User: What is the target, and where does the binder sit on it?

Advisor: It is a DNA-binding transcriptional regulator from Winslowiella, or possibly one domain of it. The binder, a nanobody, is modelled against a helical surface and an adjoining loop. All structures and effects of sequence changes here are computed, not measured.

User: The target sequence is: MKSEDTLDWYPAQLPPVKIILGNAILEICKLGRPINTRTLLEYLQVAQNNQKRRDDKIAMQTAIDVLRDNQRINGRL

The starting nanobody, our first template, is: QVQLQESGGGLVQAGGSLRLSCAASGSSVSIYNSTWYRQAPGKQREWVATMYSDGDTEYASSVEGRFTLSRDNAKNTVYLQMNSLKPEDTAVYYCNLVRDPNNYWGQGTQVTVSS

In silico complex, binder last:
Amino acid sequence: MKSEDTLDWYPAQLPPVKIILGNAILEICKLGRPINTRTLLEYLQVAQNNQKRRDDKIAMQTAIDVLRDNQRINGRL
Amino acid sequence: QVQLQESGGGLVQAGGSLRLSCAASGSSVSIYNSTWYRQAPGKQREWVATMYSDGDTEYASSVEGRFTLSRDNAKNTVYLQMNSLKPEDTAVYYCNLVRDPNNYWGQGTQVTVSS
Repeated sequence: MKSEDTLDWYPAQLPPVKIILGNAILEICKLGRPINTRTLLEYLQVAQNNQKRRDDKIAMQTAIDVLRDNQRINGRL
Repeated sequence: QVQLQESGGGLVQAGGSLRLSCAASGSSVSIYNSTWYRQAPGKQREWVATMYSDGDTEYASSVEGRFTLSRDNAKNTVYLQMNSLKPEDTAVYYCNLVRDPNNYWGQGTQVTVSS
């Protein structure tokens, strides 16, 4: 059993993760696409590949890991 | 590395049908999530439908029941069958293939539905 979720391991990442997930949701809404773990992960993985700064890559990976932890616990990967 | 060629657009009267094709080279379409988007002049780009690599599909509510995705792995092509077309379906349709880290777009194909 995992003793902590991803944000408990990376508390300094919580503010940028909130912004990243909020922006992802708003962008998916603009397209009219359903919001779920599959669509969020697809969006974030594409966005991550466009990041150049190390701190931005870390925050994006943290957001992805949060969604993967949820999917693993509540669904299949 | 992967190149996409969209085709099948054109002018059609309302109630008609078109089949759009997205032919890929350089990799198998079956390993990607395949998505169609559309954009009408002066409007934001809109999601139409996605076929995930495992074959699951999702459709926008505005097209569900009228549009059907399919995939022909031998031709390495994804299709969007568009039936019962309406003037509001008029747009440039774009094919998008995604598999982390790769994100490929086609050039778009124009669909015009006259009333």

Which residues meet?

Advisor: Numbering runs sequentially along each chain, without an antibody scheme. Framework residues Y37, R45 and W47 rest against target L31, and W47 also reaches target R33 and P34. In CDR2, T50 hydrogen-bonds to target R33, while Y52, D54 and D56 surround target R38. CDR1's N33 hydrogen-bonds to target E42, and CDR3 lies along target E42, Q45, V46 and N49.

User: Is the nanobody predicted to be a worse binder after E58Y?

Advisor: Yes, far worse. E58, in CDR2, only grazes target P34, N36 and T39, yet with tyrosine no reliable complex emerges. The ring may be too bulky, or the negative charge may matter near target R38.

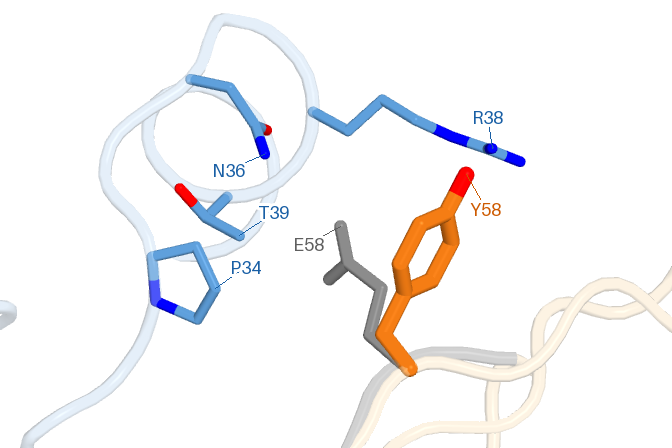
E58Y is overlaid on the earlier pose near target P34, N36, R38 and T39, with the old side chain gray, the new orange and target residues blue. Throughout, dashed lines are the polar contacts of just the one model drawn; only those that persist from model to model count as bonds in the text.

User: Would swapping the template for E58F/P101Q improve our hit?

Advisor: No, a large predicted setback, with no credible pose. CDR3's P101 has a backbone hydrogen bond to target N49, but glutamine's effect there cannot be separated from that of another aromatic ring at 58.

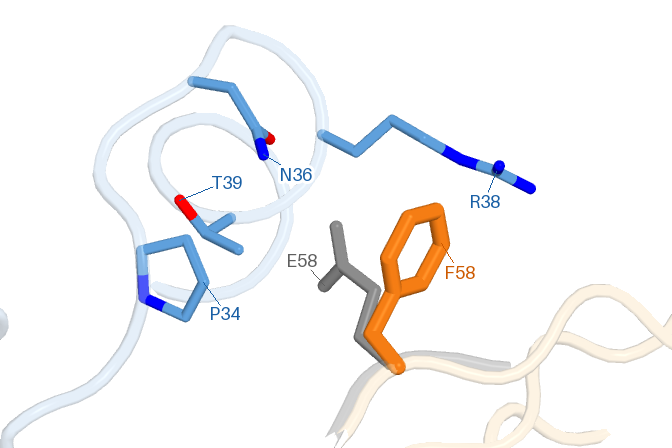
E58F is overlaid on the earlier pose beside target P34, N36, R38 and T39.

User: Where does P101N stand relative to the template?

Advisor: Ahead in predicted binding, so it becomes the template. Asparagine keeps the backbone bond to target N49 and adds a side-chain one, while the binder's D100 eases away from target Q45. The gain could come from the added bond or from freeing the loop of a rigid proline.

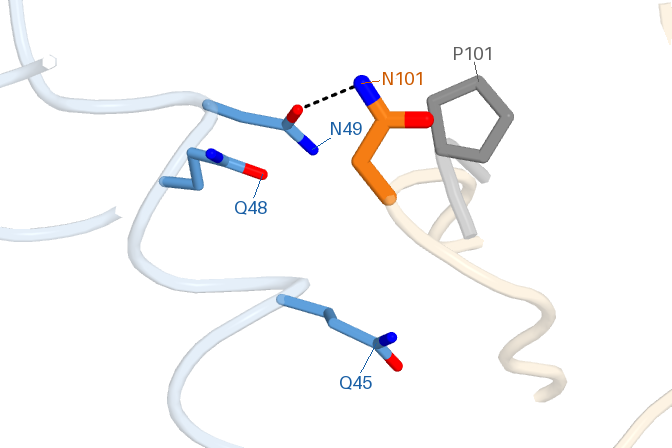
P101N is shown with target Q45, Q48 and N49.

User: Does Y52R/N103R compromise recognition of the target?

Advisor: Yes, predicted recognition is severely compromised, and the placement becomes uncertain. In the template, Y52 lies against target R38 and CDR3's N103 against target V46. Arginine at 52 would put like charges together, though this mutant cannot apportion the blame.

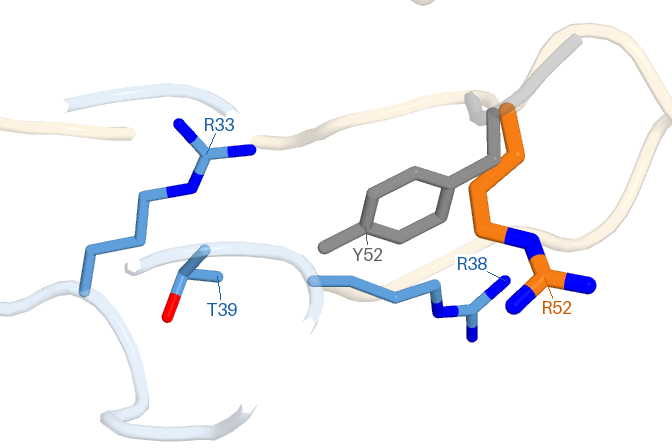
Y52R is overlaid on the earlier pose near target R33, R38 and T39.

User: Is binding diminished in T50S/Y52K?

Advisor: Yes, greatly in the prediction, which settles on no dependable arrangement. Serine retains a hydroxyl that could in principle bond to target R33, as T50 does. Lysine again brings positive charge toward target R38, making it the likelier suspect.

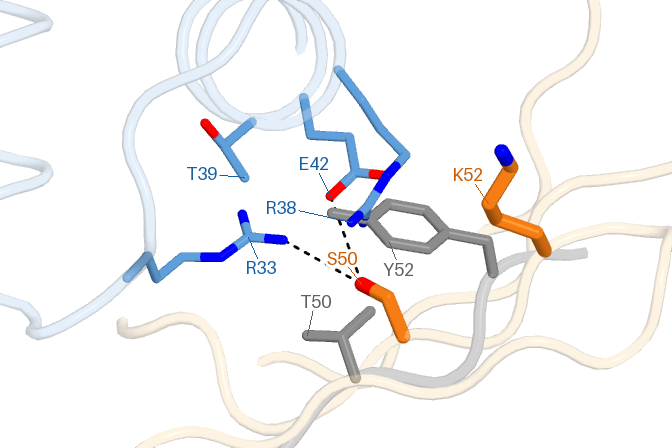
T50S and Y52K are shown with target R33, R38, T39 and E42.

User: Is T50V/D56P a worse binder than the template?

Advisor: Yes, it is predicted to bind worse. Valine resembles threonine in shape but lacks the hydroxyl, so the hydrogen bond to target R33 goes. Proline gives up D56's salt bridge to target R38. The binder's Y37 gains a hydrogen bond to target R33, apparently too little to compensate.

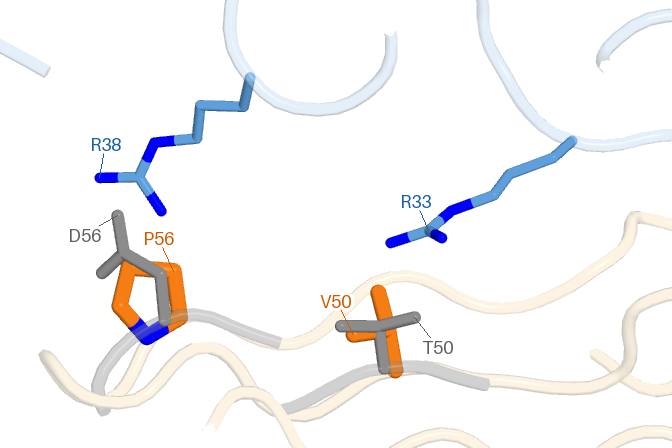
T50V and D56P are shown with target R33 and R38.

User: Would moving to D100H/N101S improve our hit?

Advisor: No, it is predicted to be a lateral change, and the template stays. Histidine, like aspartate, only brushes target Q45 and V46. Serine keeps the backbone bond to target N49 without the side-chain one, suggesting that the latter is dispensable.

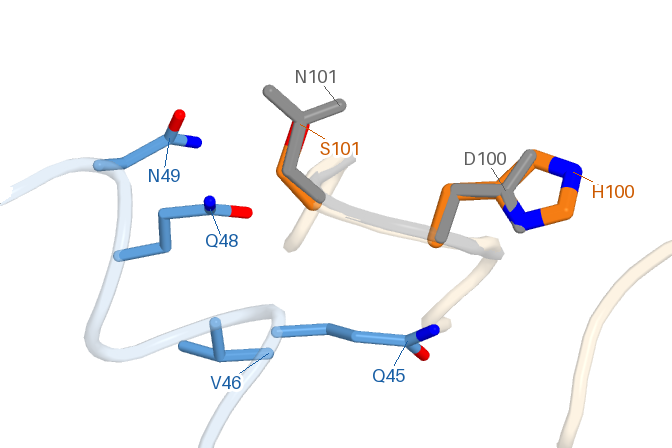
D100H and N101S are shown with target Q45, V46, Q48 and N49.

User: Where does D56S stand?

Advisor: Level with the template in predicted binding, so it is not adopted. The salt bridge to target R38 becomes a hydrogen bond. A neutral polar partner seems sufficient here, perhaps because the binder's D54 still supplies negative charge nearby.

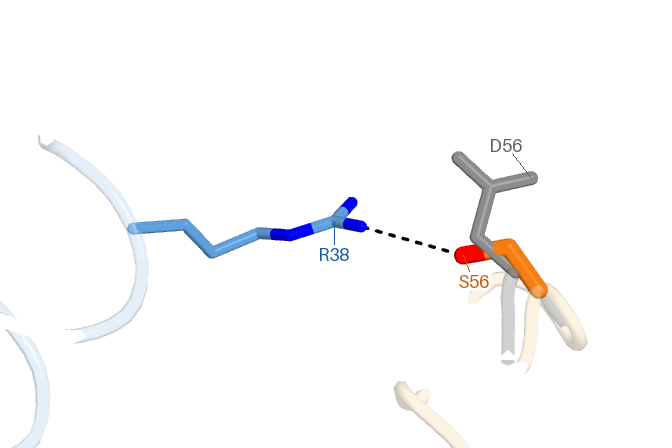
D56S is shown with target R38.

User: Does N33D/Y52N compromise recognition?

Advisor: Yes, heavily in the prediction, leaving no trustworthy pose. Aspartate replaces a hydrogen-bond donor to target E42 with a like charge, and asparagine removes the broad ring lying against target R38. Either could be responsible.

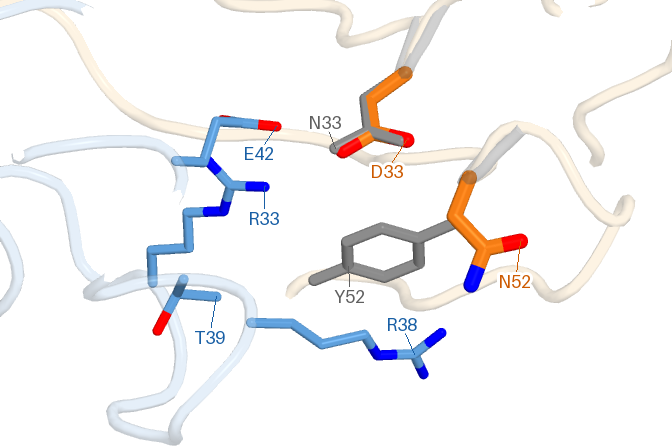
N33D and Y52N are overlaid on the earlier pose near target R33, R38, T39 and E42.

User: Is binding diminished in Y52Q/D56G?

Advisor: Yes, predicted binding is diminished. Glutamine still lies against target R38 and hydrogen-bonds to it, but glycine makes no lasting contact. The binder's D54 also loses its salt bridge to that arginine, while E58 gains one. The rearranged set of partners seems to suit it less well.

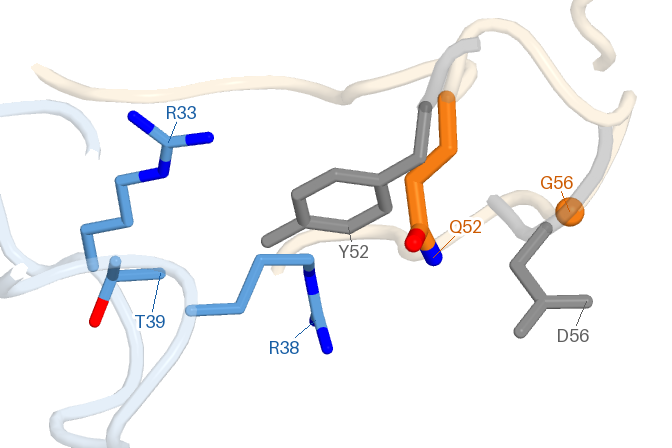
Y52Q and D56G are shown with target R33, R38 and T39.

User: Is the nanobody a worse binder after D100E?

Advisor: No, it is expected to bind about the same, and D100 stays. The longer acid still only skims target Q45 and V46, consistent with a position at the edge of the interface.

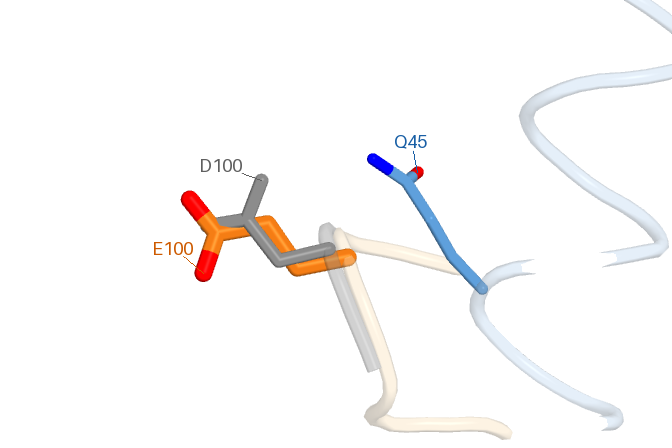
D100E is shown with target Q45.

User: Would Y52R alone improve our hit?

Advisor: No, a major predicted setback, with no convincing docked position. This substitution is therefore enough to do the damage without N103R. Tyrosine offers target R38 an uncharged aromatic surface, whereas another arginine probably repels it.

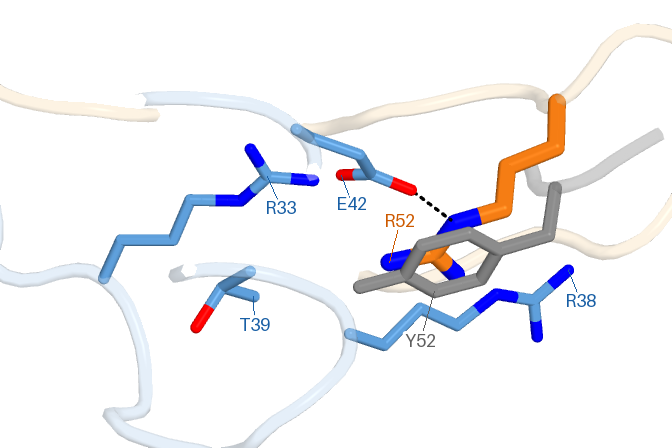
Y52R is shown with target R33, R38, T39 and E42.

User: Where does E58T/V98R stand?

Advisor: Far behind the template in predicted binding, without a well-defined complex. CDR3's V98 nestles against target E42 and V46. Arginine might pair with that glutamate in principle, but may be too long for the space. Threonine also removes the acid at 58, so the cause is unresolved.

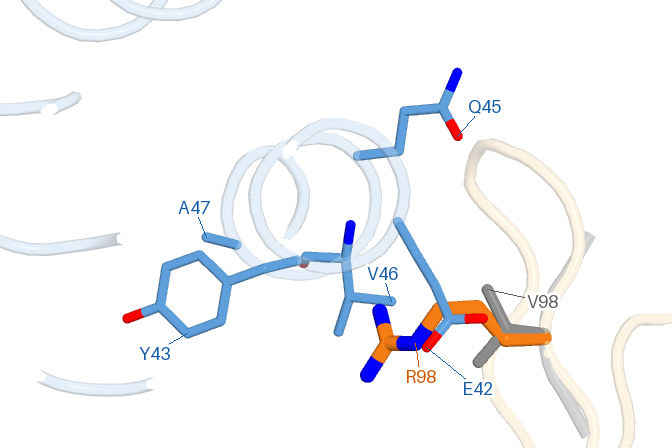
V98R is overlaid on the earlier pose near target E42, Y43, Q45, V46 and A47.

User: Does N33I/T50P compromise recognition?

Advisor: Yes, predicted recognition falls sharply, and no firm pose remains. Neither new side chain can make the template's hydrogen bonds, from N33 to target E42 and from T50 to target R33. Proline may also distort the strand leading into CDR2.

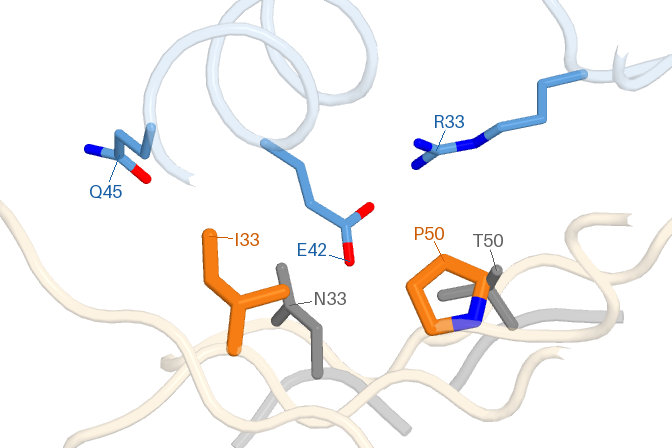
N33I and T50P are shown with target R33, E42 and Q45.

User: Is binding diminished in S53P/N101G?

Advisor: No, predicted binding is enhanced, and this mutant becomes the template. Position 53, in CDR2, has no persistent target contact before or after. Glycine keeps only the backbone bond to target N49. The contacts do not explain the gain; a stiffer CDR2 or an easier turn in CDR3 might.

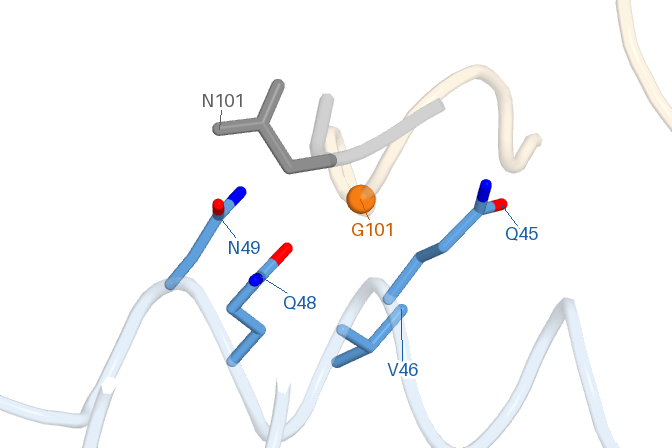
N101G is shown with target Q45, V46, Q48 and N49.

User: Is N33D/D54V a worse binder than this template?

Advisor: Yes, it is predicted to bind worse. Aspartate touches target E42, but with like charges close together in place of a hydrogen bond. D54 is only marginally in contact with target R38 in this template, and valine loses even that. The binder's E58 also drops a hydrogen bond to target N36. Repulsion is a plausible cause, though it is not isolated.

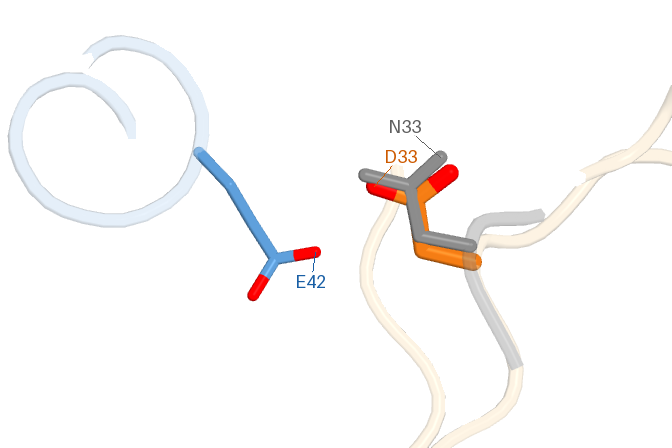
N33D is shown with target E42.

User: Would swapping to N33K/G101V improve our hit?

Advisor: No, it is a large predicted setback, with no secure placement. Lysine complements target E42 in charge but is much longer than asparagine. Branched valine could restrict the backbone that bonds to target N49. Either substitution may be the problem.

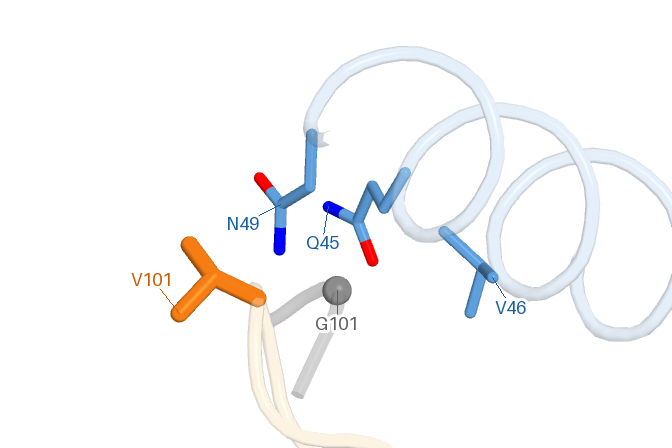
G101V is overlaid on the earlier pose near target Q45, V46 and N49.

User: Where does I31S/N103E stand?

Advisor: Ahead in predicted binding, so it becomes the template. Neither isoleucine nor serine at CDR1 position 31 holds a contact with the target, and glutamate at 103 rests against target V46 as asparagine does. The contacts leave the gain unexplained, and neither substitution can take the credit alone.

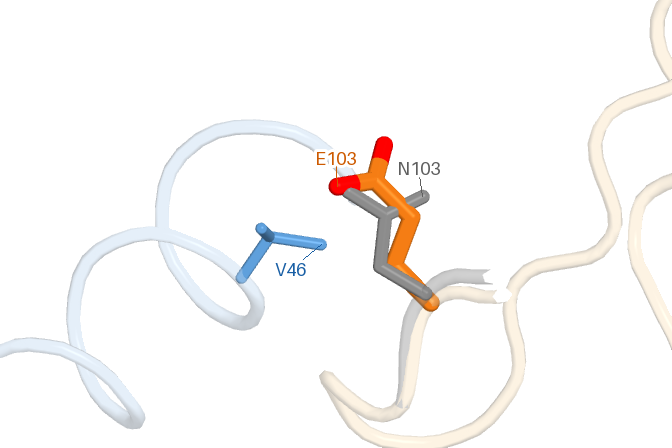
N103E is shown with target V46.

User: Which design is best overall?

Advisor: That last mutant, which carries I31S/S53P/P101G/N103E relative to the start. It is predicted to bind far better than the starting nanobody, with moderate confidence in the modelled interface.

Its sequence is: QVQLQESGGGLVQAGGSLRLSCAASGSSVSSYNSTWYRQAPGKQREWVATMYPDGDTEYASSVEGRFTLSRDNAKNTVYLQMNSLKPEDTAVYYCNLVRDGNEYWGQGTQVTVSS

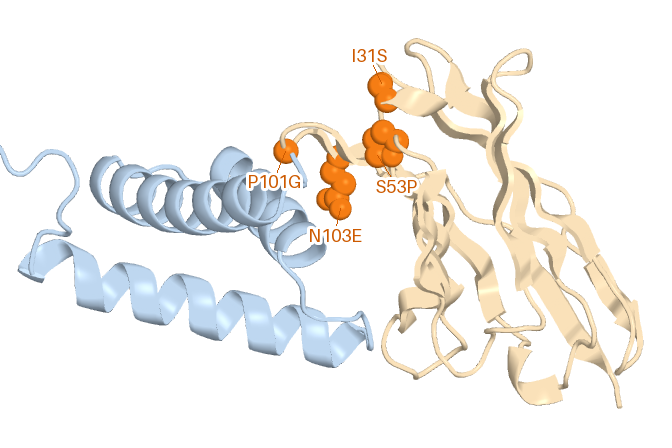
The final complex is shown with the target pale blue, the binder pale orange and side chains that differ from the start as orange spheres.

User: What does this target want from a binder?

Advisor: The predictions favor uncharged or acidic partners around target R38. In the best design, Y52 lies against it and D56 and E58 form salt bridges, with E58 also bonding to target N36. Serine is tolerated at 56. Nearby, the hydroxyls of the binder's T50 and Y37 bond to target R33, while Y37 and W47 cover target L31, although those aromatics are never varied.

Along the helix, the favored design has neutral N33 bonding to target E42 and compact V98 against target E42 and V46. Substitutions at 33, 50 and 98 appear only in pairs, so those preferences are tentative. Position 101 bonds to target N49 through its backbone and accommodates glycine, serine or asparagine. The binder's N102 also bonds to target N49, E103 rests on target V46, and position 100 is permissive.

The clearest things to avoid are positive charge at 52 and an aromatic ring at 58. Less certainly, the predictions disfavor an acid at 33, loss of the hydroxyl at 50, and bulkier side chains at 98 or branched ones at 101.